# Shaping a nanobody against a rhodanese-like domain

The target is a rhodanese-like domain-containing protein from an Acidimicrobiales bacterium. Its binding site combines strand residues, neighbouring loops and part of a helix, and mixes hydrophobic side chains with polar ones. The binder is a nanobody, a single antibody domain with three variable loops, CDR1 to CDR3.

Target sequence: MDTGGGGEPQLRVIDIRPRDDRERTGVIEGSEHIGQLVLEWRLDPDSGASEGTAAHLDDHLVIVCNQGYSSSLAAAQLQQLGFARATDLDGGIEGWIGHGLPVVPPPAAGGGHGAS

Starting nanobody: QVQLVESGGGLVQAGGSLRLACIASGRTSSIITTAWFRQAPGKEREFVAAIFAIGGPTYYGESVKGRFTISRDNAKNTVYLQMNRLKPEDTAVYFCAAATTIVQRPYVESLYSFWGQGTQVTVSS

Here is the predicted structure of the unmutated complex.
């Protein structure tokens, strides 16, 4: 039985795409949305972002863009901030769909974190 | 609608290696996370390893880290567990498990909806 969320690393799948792209393709069910421009700030536990988006440095962060290009840069930038387990989704959402994996409509807009 | 069948178990001497396979059938495109758990006689089921779909991260229990490797062959709908430097305490029934959603805590067995019947691994000293 897992007894401690704060001490154990988690998998978080973070879609950095704008809403138009997420509506066009769908999203991975259970993924979070954090816009690319605010990604590092929202994940940094010391940034003053109060909303529970902060990540533990040991978390496995999988960053999703359309084809994998901007997400690999974002993952590298997160690694420089200490998120050693940040990585991109290989091939982005288009690779995910191309392998036949499921998507769902994005959640209704709300929550107010950024430029979506 | 997802069925999992484990194979590759058997008897091996301490220090040896085995490769387990978890072969999925049915609606295999819905599988997002696959994991291995094990249960020794009289013990609770224990997390061994997990793999996220398509290029995602892998996870290992502390007792197997560095010795076991989980990998995926999507063309064959198969997840492998390569077990090296086996010890008698690795003796257990090994179960494959799968989830059709993101499993944020891959070591939590209740988050997996589909389970295989298990394969016995016995490591002699």
């Amino acid at each position: 039985m897992d007894t401690g969320g704060g001490g154990e690393p988690q998998l978080r799948v973070i879609d950095i795409r704008p809403r138009d792209d997420r509506e066009r393709t769908g999203v991975i069910e259970g993924s979070e949305h954090i816009g690319q421009l605010v990604l590092e700030w929202r994940l940094d536990p010391d940034s003053g972002a109060s909303e529970g988006t902060a990540a533990h440095l040991d978390d496995h962060l999988v960053i999703v863009c359309n084809q994998g290009y901007s997400s690999s840069l974002a993952a590298a930038q997160l690694q420089q901030l200490g998120f050693a387990r940040a990585t991109d989704l290989d091939g982005g959402i288009e690779g995910w769909i191309g392998h036949g994996l499921p998507v769902v409509p994005p959640p209704a807009a709300g929550g107010g974190h950024g430029a979506s | 609608q997802v069925q999992l069948v484990e194979s590759g178990g058997g008897l091996v001497q301490a220090g040896g290696s085995l490769r387990l396979a978890c072969i999925a059938s049915g609606r295999t495109s819905s599988i997002i996370t696959t994991a291995w758990f094990r249960q020794a006689p009289g013990k609770e089921r224990e997390f061994v390893a997990a793999i996220f779909a398509i290029g995602g991260p892998t996870y290992y229990g502390e007792s197997v880290k560095g010795r076991f490797t989980i990998s995926r062959d999507n063309a064959k709908n198969t997840v492998y567990l390569q077990m090296n430097r086996l010890k008698p305490e690795d003796t257990a029934v090994y179960f494959c498990a799968a989830a059709t959603t993101i499993v944020q805590r891959p070591y939590v067995e209740s988050l997996y909806s589909f389970w295989g019947q298990g394969t016995q691994v016995t490591v002699s000293s």

All structures and binding outcomes here come from computation, not measurement. Residues are numbered sequentially along each chain, without an antibody numbering scheme.

At the start, the binder's CDR1 and CDR2 meet the target's Trp96, and CDR2 also covers Leu11, Val13, His60, Val62, His99 and Leu101. CDR3 lies along the target's Gln10 and Leu11 and reaches the loop around Gly30. Each new design is made from, and compared with, the best so far, called the working design.

## 1. T28S

What happens when T28S removes a methyl group in CDR1? The design comes out ahead in the prediction. Neither threonine nor serine at binder position 28 holds a lasting contact with the target, so the contacts leave the gain unexplained. An effect on the loop's own shape is possible. Ser28 enters the working design.

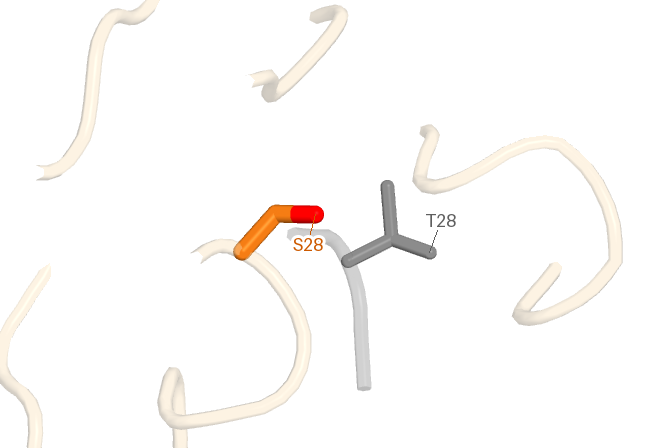
T28S, with the old side chain in gray and the new in orange; target residues, blue in these close-ups, are too distant to appear. Only one of the repeated predictions is pictured each time, with dashes for its possible hydrogen bonds; the text follows the consensus of the predictions, so the two can differ.

## 2. I102L

Does moving a side-chain branch matter, as I102L does in CDR3? The substitution is predicted to be neutral. The binder's Ile102 rests against the target's Leu11, Val13, Ile28, Gly30 and Ser31. Leucine keeps Leu11, Val13 and Gly30 but lets go of the others, which suggests that Ile28 and Ser31 add little at this position. The working design retains isoleucine.

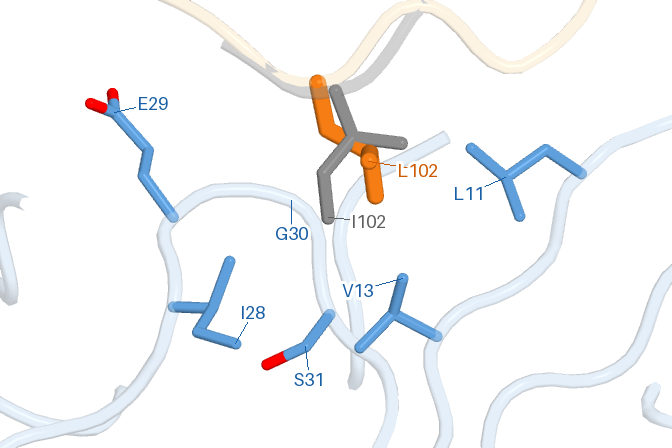
I102L beside the target's Leu11, Val13 and Ile28 to Ser31.

## 3. A53G

What follows when A53G takes away a CDR2 side chain? The result is a far better predicted binder. The binder's Ala53 sits against the target's Trp96, whereas glycine only grazes Trp96 and Leu101. Elsewhere, the binder's framework residue Asn74 gains a hydrogen bond to the backbone of the target's His99.

Glycine takes up less room and allows backbone angles that alanine disfavors, so it may let the nanobody settle more comfortably against the helix. Gly53 is carried forward.

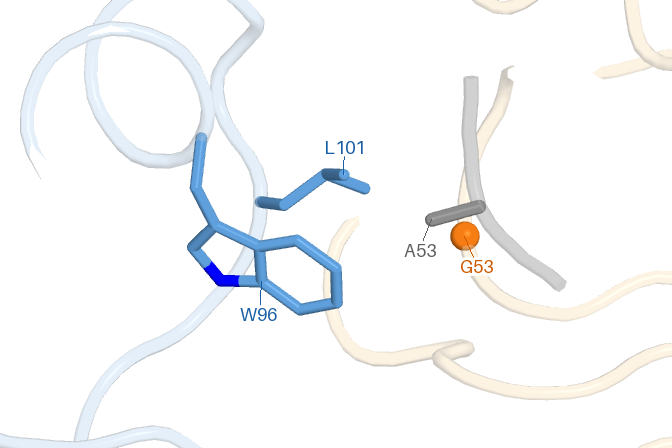
A53G with the target's Trp96 and Leu101.

## 4. P57V

How does CDR2 respond when P57V replaces a rigid ring with a branched side chain? The change is predicted to be tolerated, with no clear gain. The binder's Pro57 touches the target's Leu11, His60 and Val62, and valine keeps the latter pair. Both residues offer a compact nonpolar surface, which may be all this spot needs. Proline stays.

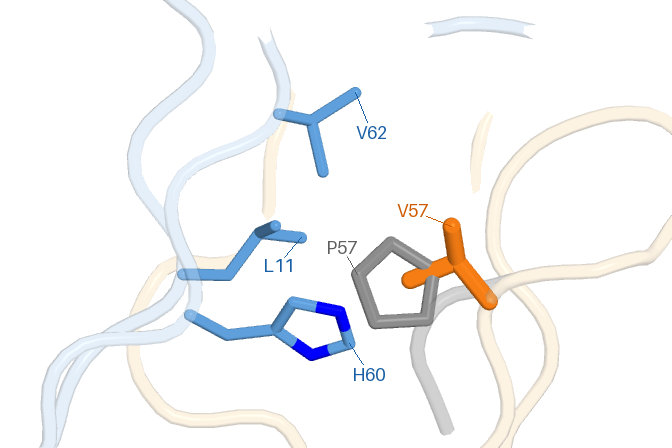
P57V near the target's Leu11, His60 and Val62.

## 5. S110E

What does a negative charge in CDR3, introduced by S110E, do? The design comes out level in the prediction. Neither serine nor glutamate at binder position 110 engages the target consistently, so the charge has no evident partner there. The substitution is not kept.

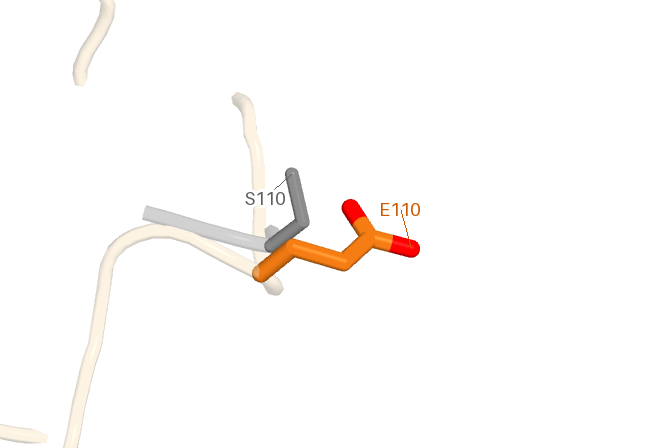
S110E, with no target residue near enough to draw.

## 6. Q104L

What if Q104L exchanges a polar CDR3 side chain for a hydrophobic one? The substitution is predicted to be severely deleterious. Both glutamine and leucine at binder position 104 form a backbone-to-backbone hydrogen bond with the target's Leu11, so that bond cannot account for the drop.

The surroundings offer a possible reason: the target's Gln10, Arg12 and Glu32 are all polar or charged, and a leucine side chain cannot hydrogen-bond to them. Gln104 remains.

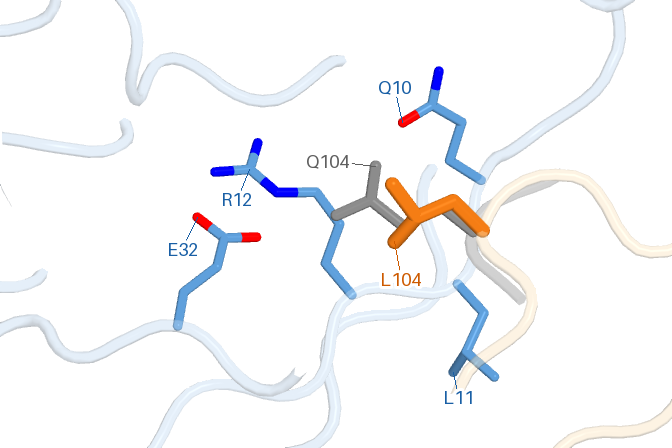
Q104L among the target's Gln10, Leu11, Arg12 and Glu32.

## 7. T100I

How does the design fare when T100I removes a hydroxyl from CDR3? It is neither a better nor a poorer predicted binder. The binder's Thr100 only brushes the target's Glu29, and isoleucine makes no persistent contact. The binder's Tyr107 gains a hydrogen bond to the target's Glu8, without any overall benefit. Threonine is retained.

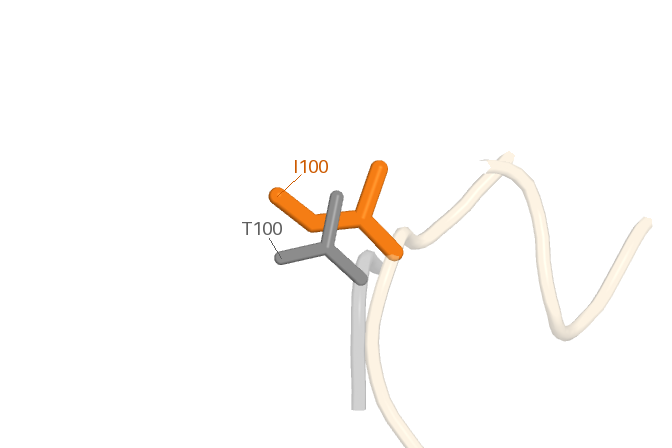
T100I, with no target residue within drawing distance.

## 8. S29L and I102F

What comes of enlarging two side chains together, with S29L in CDR1 and I102F in CDR3? The design underperforms badly in silico, and no reliable binding arrangement emerges. Beforehand, the binder's Ser29 lightly touches the target's Gly100, Leu101 and Pro102. The binder's Ile102 nestles among Leu11, Val13, Ile28, Gly30 and Ser31, and shares a backbone hydrogen bond with the target's Glu29.

A phenyl ring could crowd that space, or leucine could disturb the CDR1 edge. The pair cannot be separated here, and both substitutions are discarded.

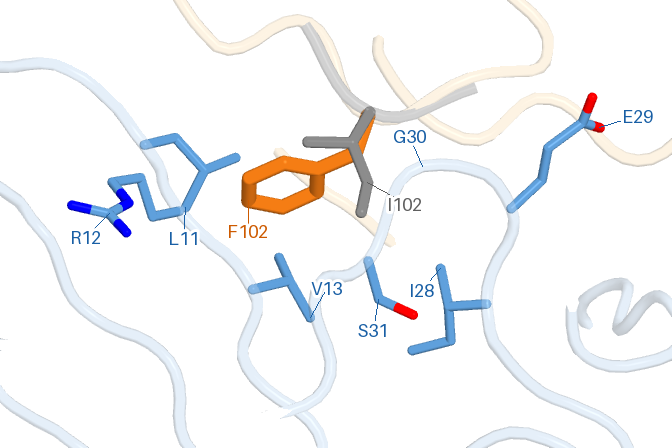
I102F, with the variant laid onto the earlier design's pose, near the target's Leu11 to Val13 and Ile28 to Ser31.

## 9. I102V

What is the effect of shortening the same CDR3 residue with I102V? It is predicted to be beneficial. Valine gives up isoleucine's contacts with the target's Ile28 and Ser31, while keeping Leu11, Val13, Gly30 and the backbone hydrogen bond to Glu29.

Leucine shed the same contacts without a gain, so their loss is not the explanation. Valine is smaller than both and, like isoleucine, branches next to the backbone, which favors an extended chain. That combination may fit the backbone pairing more easily. Val102 joins the working design.

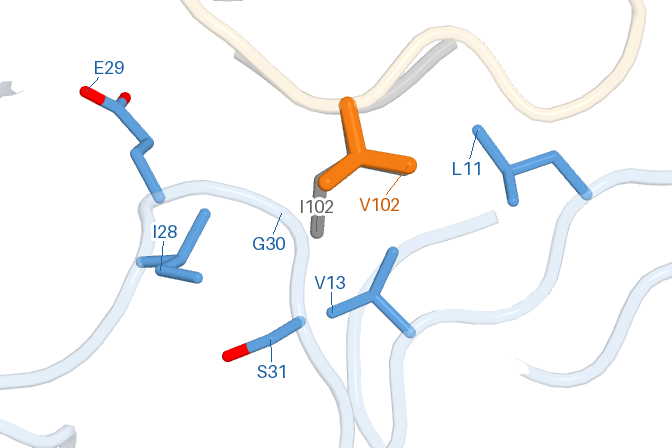
I102V against the target's Leu11, Val13 and Ile28 to Ser31.

## 10. L111Y

Does an aromatic ring late in CDR3, supplied by L111Y, alter anything? The substitution is predicted to be neutral. Binder position 111 has no regular contact with the target as either leucine or tyrosine, so the ring apparently finds nothing to work with. Leucine stays.

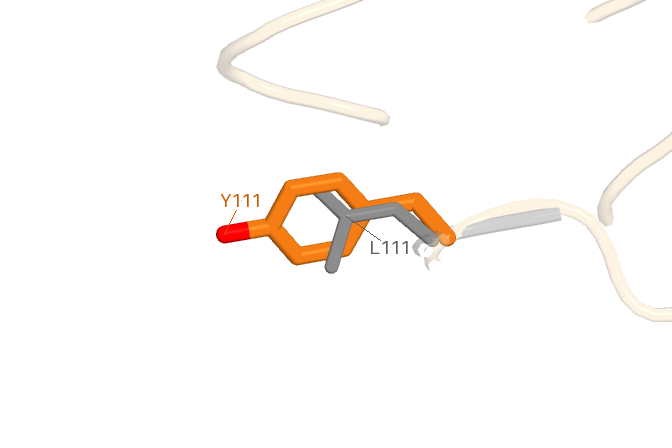
L111Y, with no target residue close enough to show.

## 11. I32F and V102I

How do I32F in CDR1 and V102I in CDR3 behave together? The design falls far behind in the prediction, which cannot place it on the target with confidence. In the working design, the binder's Ile32 leans on the target's Trp96 and Pro102, while its Val102 holds Leu11, Val13, Gly30 and the backbone of Glu29.

Isoleucine at binder position 102 gives a well-defined complex in earlier designs, so suspicion falls mainly on Phe32, whose ring may be too large beside Trp96. That remains an inference, because I32F is not tested alone. Neither substitution is kept.

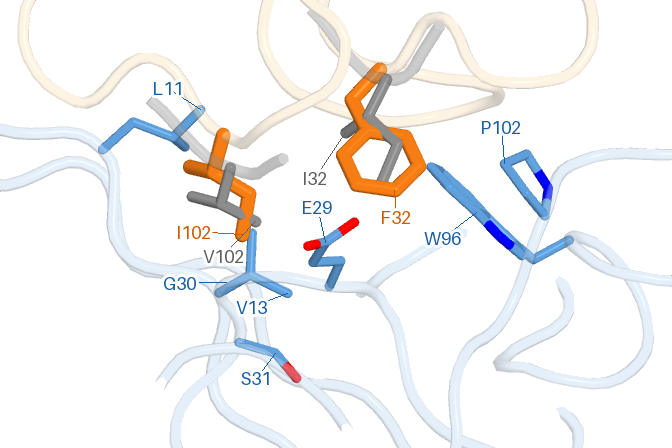
V102I and I32F, with target residues including Leu11, Val13, Gly30, Trp96 and Pro102.

## 12. T34S and Y59L

What happens when T34S in CDR1 accompanies Y59L in CDR2? The design outperforms the working design in silico. Binder position 34 has no sustained target contact before or after. The binder's Tyr59 both touches and hydrogen-bonds to the target's His60, and leucine keeps only the packing.

Other contacts shift too. The binder's Ile32 and Phe52 now reach the target's Ile28, and Phe52 also reaches Val62, while the binder's Val102 loses Leu11. Better hydrophobic seating may outweigh these losses, but neither substitution can take the credit alone. Both are carried forward.

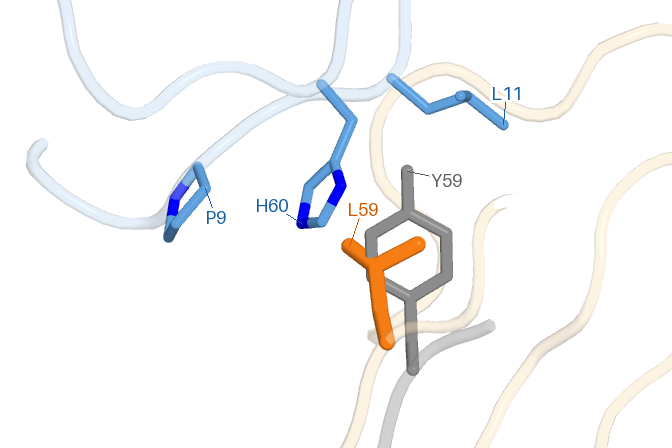
Y59L beside the target's Pro9, Leu11 and His60.

## 13. Q104R

What does a positive charge do in CDR3, with Q104R? It is predicted to be tolerated, without a net gain. In the working design, the binder's Gln104 hydrogen-bonds to the target's Glu32 and pairs with the backbone of Leu11. Arginine keeps the backbone bond, forms a salt bridge with Glu32 and hydrogen-bonds to Gln10. It also presses against the target's Arg12, bringing like charges together.

Attraction and repulsion may roughly cancel. Together with the leucine result, this suggests that the position needs a polar side chain. Glutamine is retained.

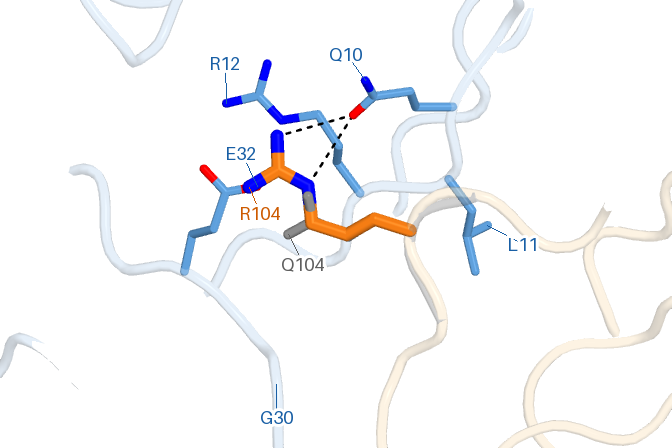
Q104R with the target's Gln10, Leu11, Arg12, Gly30 and Glu32.

## 14. I54L

Is CDR2 sensitive to the change of branching in I54L? The design performs about equally in silico. Isoleucine and leucine at binder position 54 both lie against the target's His99 and Leu101, so either shape seems to supply the nonpolar surface needed. Ile54 stays.

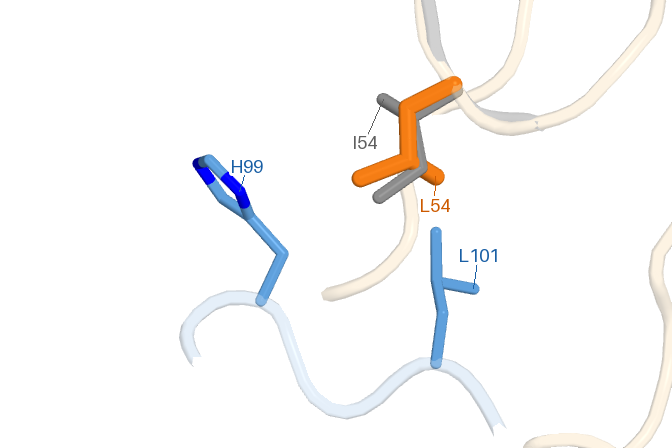
I54L next to the target's His99 and Leu101.

## 15. L59I

What about the reverse exchange elsewhere in CDR2, L59I? It is predicted to be neutral. Both side chains at binder position 59 rest on the target's His60, a contact that appears indifferent to where the branch falls. The working design keeps Leu59.

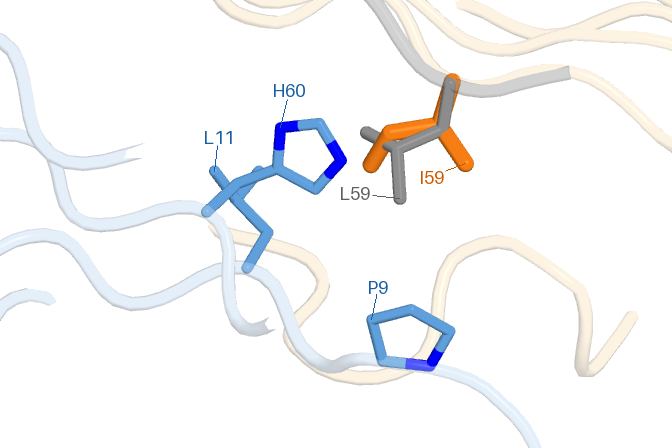
L59I near the target's Pro9, Leu11 and His60.

## The resulting design

The best design overall is design 12, carrying T28S, T34S, A53G, Y59L and I102V. It is a far better predicted binder than the starting nanobody, and its interface is modelled with confidence.

Final nanobody: QVQLVESGGGLVQAGGSLRLACIASGRSSSIITSAWFRQAPGKEREFVAAIFGIGGPTLYGESVKGRFTISRDNAKNTVYLQMNRLKPEDTAVYFCAAATTVVQRPYVESLYSFWGQGTQVTVSS

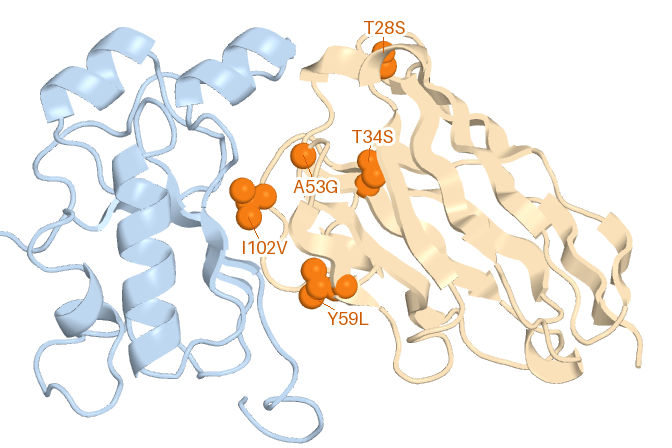
The final complex, with the target in pale blue, the binder in pale orange and side chains that differ from the start as orange spheres.

## What this target wants from a binder

The predictions favor a hydrophobic centre bordered by polar contacts. The binder's Phe52, never varied here, spans the target's Leu11, Val13, Ile28, Val62 and Trp96, while its Ile32 covers Ile28, Trp96 and Pro102. Around them, the binder does well with isoleucine or leucine at 54 and 59, and proline or valine at 57. Glycine is strongly favored over alanine at 53, and accompanies a hydrogen bond from the binder's Asn74 to the target's His99 backbone.

In CDR3, the predictions favor a compact valine at 102 and a polar glutamine or arginine at 104. These positions pair with the backbone of the target's Glu29 and Leu11, respectively. The binder's Thr101, Arg105 and Tyr107 add contacts with Glu29, Gln10 and Glu8.

The clearest thing to avoid is leucine at binder position 104. Phenylalanine at 32 or 102 is also suspect, though each appears only alongside another substitution. The changes tried at 100, 110 and 111 offer no predicted gain, although serine at 28 shows that a residue without lasting target contacts can still matter.